# A nanobody against a DUF1922 protein, one replacement at a time

Our target is a DUF1922 domain-containing protein from Methanomicrobiales: MNSCTYYTYIVYLIIRCPGCLSFTYVDKYQKWKLCPVCSETINPGKVQVYLDVETPSEAEIITRQLQKYLKEKRKKDLDEEEIQQIREEYAGWVRSHPPV

Our starting binder is this nanobody: QLQLVESGGGLVQAGGSLRLSCTASGSFLFMGWFRQGPGKEREFVAVIRWSVGDTYYVDSVKGRFTISRDNAKNTLYLQMNSLKSEDTAVYYCAAYVDFGSLKDYYWGKGTRVTVSS

Here is the predicted structure of the unmutated complex.
Amino acid sequence: MNSCTYYTYIVYLIIRCPGCLSFTYVDKYQKWKLCPVCSETINPGKVQVYLDVETPSEAEIITRQLQKYLKEKRKKDLDEEEIQQIREEYAGWVRSHPPV
Amino acid sequence: QLQLVESGGGLVQAGGSLRLSCTASGSFLFMGWFRQGPGKEREFVAVIRWSVGDTYYVDSVKGRFTISRDNAKNTLYLQMNSLKSEDTAVYYCAAYVDFGSLKDYYWGKGTRVTVSS
């Protein structure tokens, strides 16, 4: 059995539009994105990356839920601890299984 | 809110098989099965990462249980083969959808599986 496995995968970056503050996502290798809400051009290299995700369907779900979370908690942004927690949760789920 | 509806539980003799189903009414990142046996705490059984289909199982069910999904029906399955009396439990469908709060699953009401000798 030969396990020389190599694959290319696309990583999507969860970001916020600097103009309207909506969560959105972009392919890691894209140099710019047009905000789907306010049409501002976003430079992914100049904005906070909240989380790297492996699929666009996960990116769609996560962006929606982060927006809902801020609205429900009446918060303007995630703090550093929340961002780190989200990154750790996603990494744990991808590598093994979600915690109980 | 996400809603989860399980079915397929029942009484079966050791060595037998059952298939559980769970239909979800929303979007989620992961779905899985947990179980709670008599006098025990709820324990993880199996999970599937919905977008790609990666699976993970607790060691005690590997080779006997198979988790699977039908994306079009938004439905999760658990095929349980070679059942043992130790598998007797209420089986819960669970889905992970929330970030930024506690690491909570949304839970179904459960379906009882009884394995008799």

The site is mostly helical. The target offers hydrophobic side chains such as I62, I86, Y90 and W93, acidic ones such as E54, E58 and E89, and a loop from H97 to V100.

All structures and outcomes here are model predictions, so experiments could tell a different story. Numbering runs sequentially along each chain, with no antibody scheme. Every replacement is in the nanobody, and we compare each mutant with the best design so far, the reference.

## G100Y

We begin with tyrosine for G100, and predicted binding is about the same. The glycine backbone hydrogen-bonds to target Y69, whereas the tyrosine packs against that residue. One contact plausibly offsets the other, and we keep the starting design.

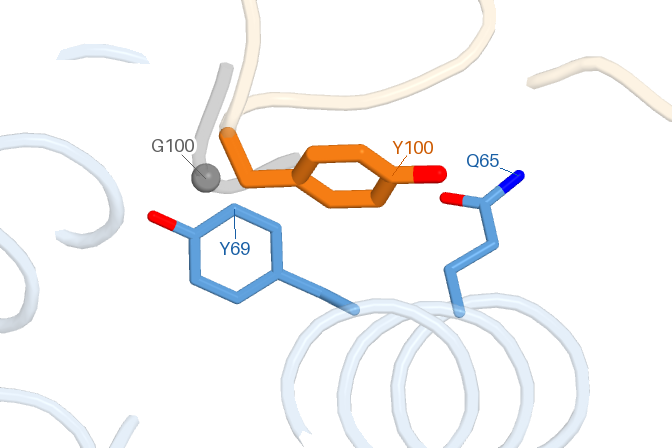
G100Y beside target Q65 and Y69, with the old residue gray, the new one orange and the target's residues blue. Dashes in these pictures mark polar contacts in a single prediction; the text counts only contacts that most of the models share.

## F99I

With isoleucine replacing F99, predicted binding is much stronger. Phenylalanine lies against target I62, I86 and Y90; isoleucine keeps those partners and adds E89. A smaller, branched side chain may fit between these helical residues more comfortably than a flat ring. This mutant becomes the reference.

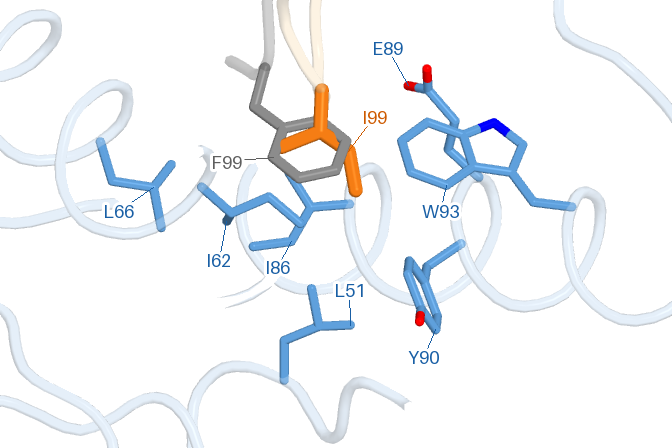
F99I among target I62, I86, E89 and Y90.

## Y96E

Glutamate in place of Y96 ranks far lower. In the reference, the tyrosine rests on target P99, while the mutant cannot be placed reliably. We can only infer that losing the ring, or adding charge near an acidic surface, is costly.

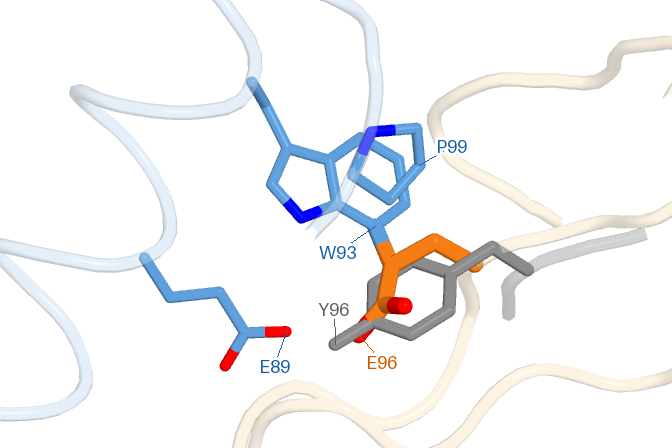
Y96E with target E89, W93 and P99.

## R49M

The predicted effect of methionine for R49 is strongly negative. Arginine forms salt bridges with target E54 and E58 and a hydrogen bond to Y90. The mutant has no trustworthy binding geometry to inspect, but an uncharged methionine cannot supply those salt bridges.

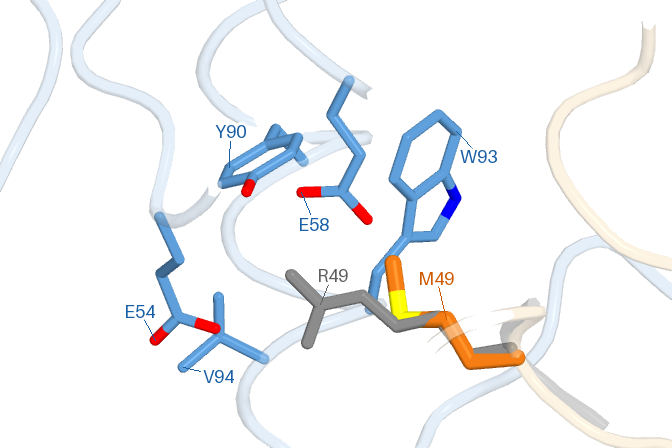
R49M laid onto the earlier design's pose, near target E54, E58 and Y90.

## D98T

Changing D98 to threonine makes predicted binding much weaker. Aspartate only grazes target E89, whereas threonine packs against I62, Q65 and I86 and hydrogen-bonds to Q65. But the nanobody shifts, and its G100 loses a backbone hydrogen bond to target E89. The local gains may come at the expense of the overall fit.

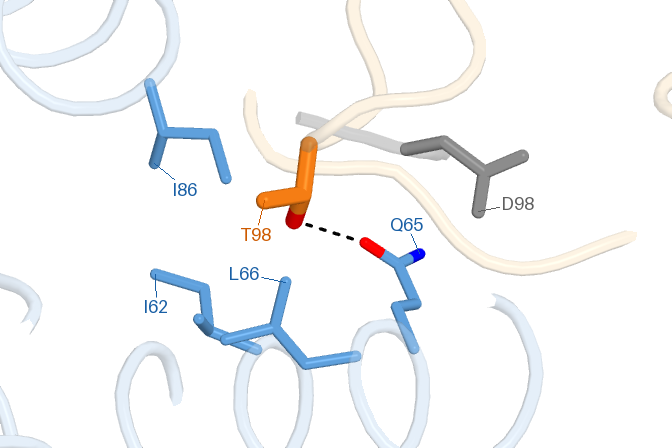
D98T among target I62, Q65 and I86.

## D98S

Serine at the same position also ranks far lower. It trades aspartate's glancing contact with target E89 for faint ones with Q65 and W93. Contacts explain little here; perhaps aspartate supports the binder loop's shape in a way neither hydroxyl side chain can.

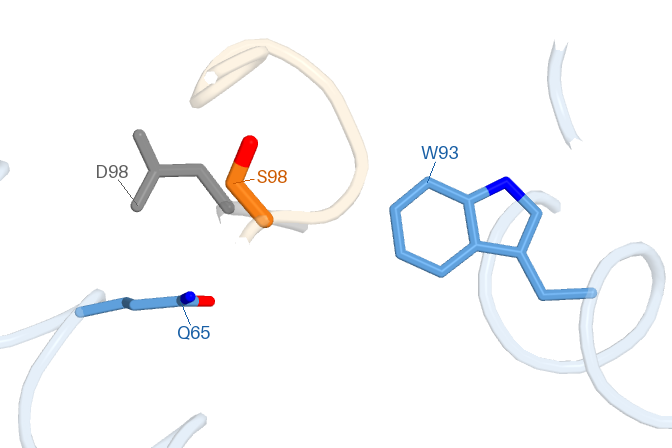
D98S near target Q65 and W93.

## G100Y with I99 present

Tyrosine replaces G100 again, now alongside I99, and the predicted effect is large and negative. In this reference, the glycine backbone bonds to target E89. Tyrosine gives up that bond and lies against target Q65 and Y69, and new contacts from its neighbours apparently fail to compensate. Notice that a previously neutral replacement becomes costly once the adjacent residue changes.

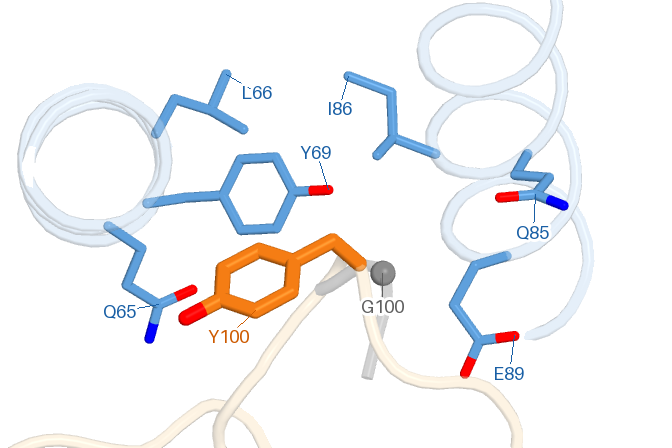
G100Y with target Q65, Y69 and E89.

## S101P

Put proline at S101, and predicted binding is stronger. Serine has no consistent partner, while proline settles against target Y69, E82 and I86. Elsewhere, binder R49 reaches target W93 and binder Y96 bonds to the backbone of target P99, although binder I99 leaves target I62. Proline probably adds packing surface while stiffening the loop. We carry it forward with I99 as the reference.

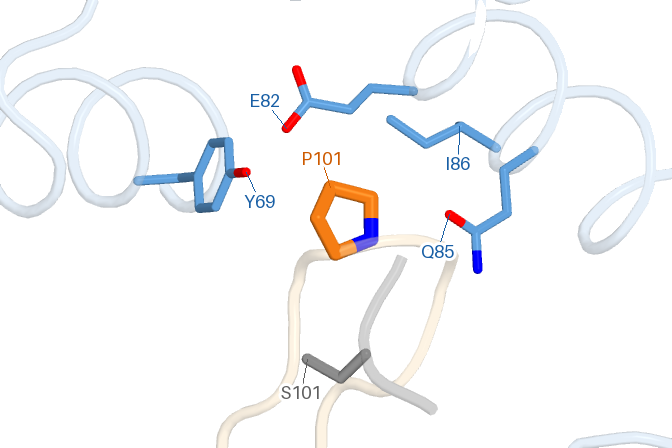
S101P beside target Y69, E82 and I86.

## F30R

The mutant with arginine for F30 ranks lower. Phenylalanine spans target W93, P98 and P99, but arginine retains only W93, and binder Y96 and D98 lose their contacts with target P99. An aromatic ring seems better suited to these prolines than a flexible, charged chain.

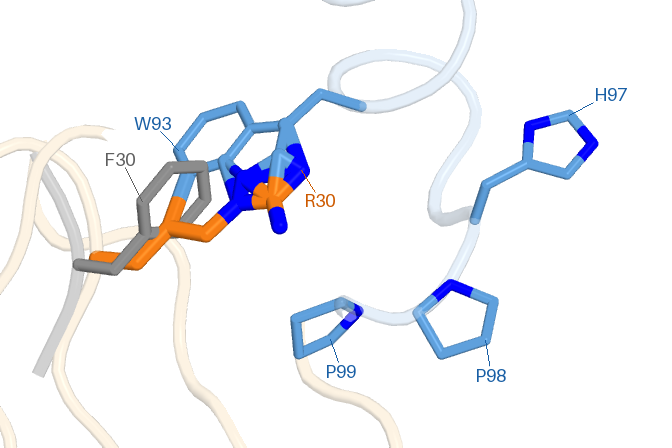
F30R with target W93, P98 and P99.

## L102M

Exchanging L102 for methionine leaves predicted binding essentially unchanged. Both side chains cover target Q65, L66 and Y69, and methionine also reaches I86. Its greater flexibility may cancel that gain. Leucine stays.

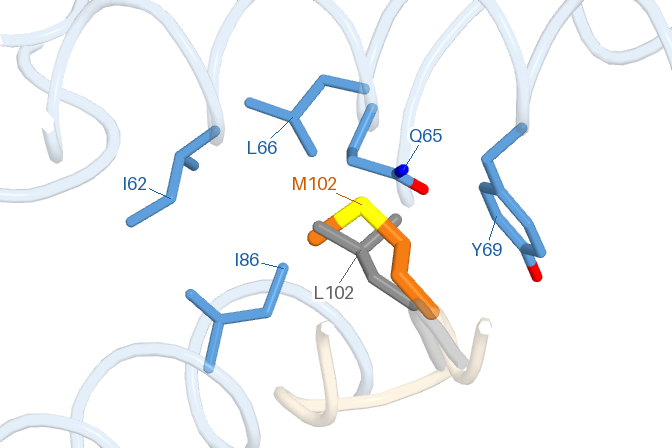
L102M among target Q65, L66, Y69 and I86.

## D104W

Tryptophan for D104 has a roughly neutral predicted effect. The hydrogen bond to target Q65 survives, while the salt bridge to target K68 disappears, as does binder V97's contact with Q65. That suggests this salt bridge contributes little on balance.

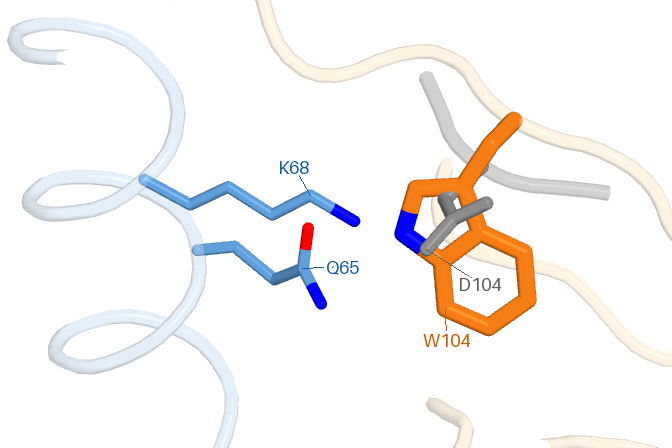
D104W beside target Q65 and K68.

## L102F

With phenylalanine at L102, the mutant ranks about level with the reference. The ring keeps target L66 and Y69, drops Q65 and picks up E82 and I86, while contacts around target W93 rearrange. The position appears to accommodate several hydrophobic shapes, and we keep leucine.

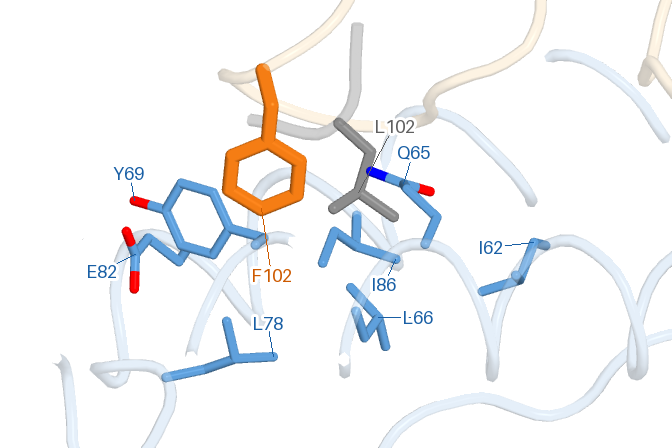
L102F among target L66, Y69, E82 and I86.

## R49K

Lysine takes the place of R49, and predicted binding is weaker. It preserves the salt bridge to target E54 but loses the one to E58, and touches Y90 without a hydrogen bond. Binder F30 also leaves target P98 and P99. Charge alone seems insufficient: arginine's forked tip can engage more partners at once.

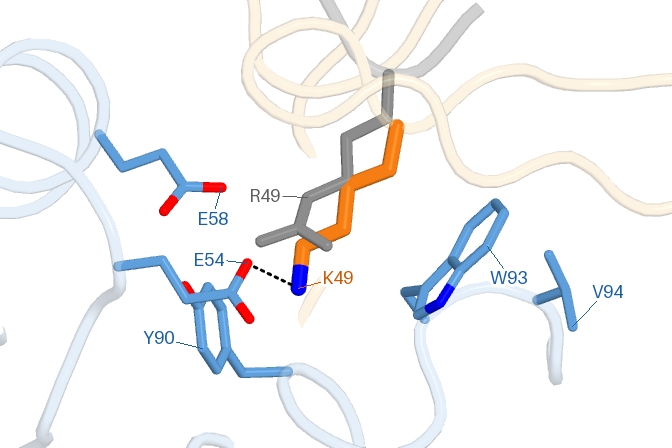
R49K with target E54, E58, Y90 and W93.

## R49Q

Glutamine at that position ranks far lower. It hydrogen-bonds to target E58 and R95, but arginine's salt bridges are gone, and binder F30 again loses the target prolines. Together with methionine and lysine, this suggests that both positive charge and arginine's geometry matter.

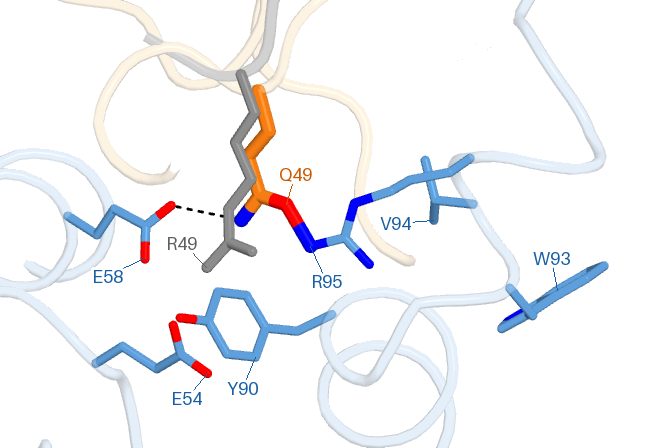
R49Q near target E54, E58, Y90 and R95.

## D104H

When histidine replaces D104, predicted binding hardly moves. Like tryptophan, it keeps the hydrogen bond to target Q65 and gives up the salt bridge to K68, which again looks dispensable. The reference retains aspartate.

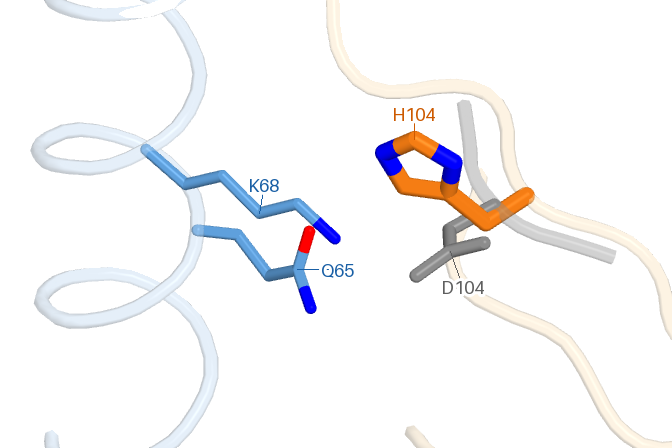
D104H beside target Q65 and K68.

## L29Y

For tyrosine at L29, the predicted effect is strongly negative. Leucine nestles against target E58, I61, I62 and W93. Tyrosine adds a hydrogen bond to E58 but loses I62, and binder R49 lets go of target Y90 and W93. The larger ring may be disturbing the arginine's network.

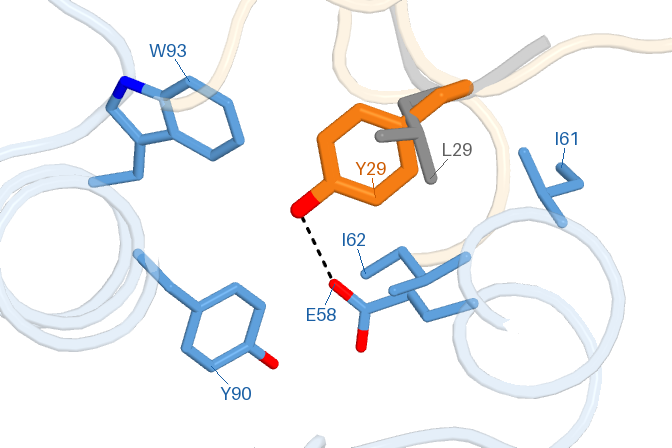
L29Y among target E58, I61, I62 and W93.

## What this target wants

The best design carries F99I and S101P, ranks far higher than the start and has a confidently predicted interface.

Here is its sequence: QLQLVESGGGLVQAGGSLRLSCTASGSFLFMGWFRQGPGKEREFVAVIRWSVGDTYYVDSVKGRFTISRDNAKNTLYLQMNSLKSEDTAVYYCAAYVDIGPLKDYYWGKGTRVTVSS

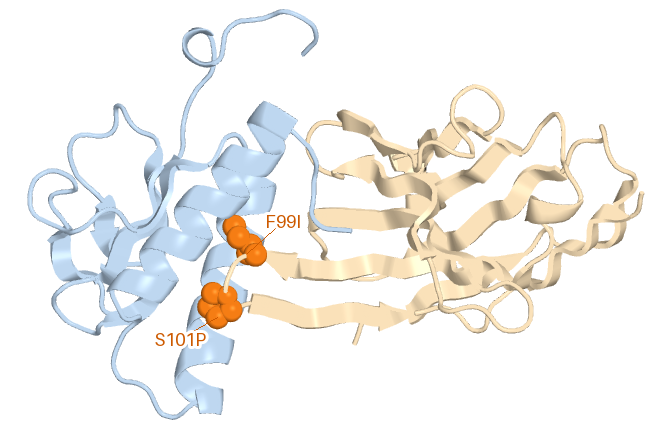
The final complex, with the target pale blue, the binder pale orange and the side chains of I99 and P101 as orange spheres.

The predictions favor compact hydrophobic residues against the target's helices: isoleucine at binder position 99 for target I86, Y90 and W93, and proline at 101 for target Y69, E82 and I86. They favor arginine at 49, linking target E54, E58 and Y90, with leucine at 29 nearby. Toward the target's proline-containing loop, they prefer the binder's aromatic F30 and Y96.

Binder position 102 accepts each hydrophobic side chain tried, and 104 tolerates replacements that still bond to target Q65. The predictions argue against neutralizing 49, putting arginine at 30 or glutamate at 96, exchanging D98 for a small hydroxyl residue, or introducing tyrosine at 29. With I99 present, they also favor keeping glycine at 100, its backbone bonded to target E89.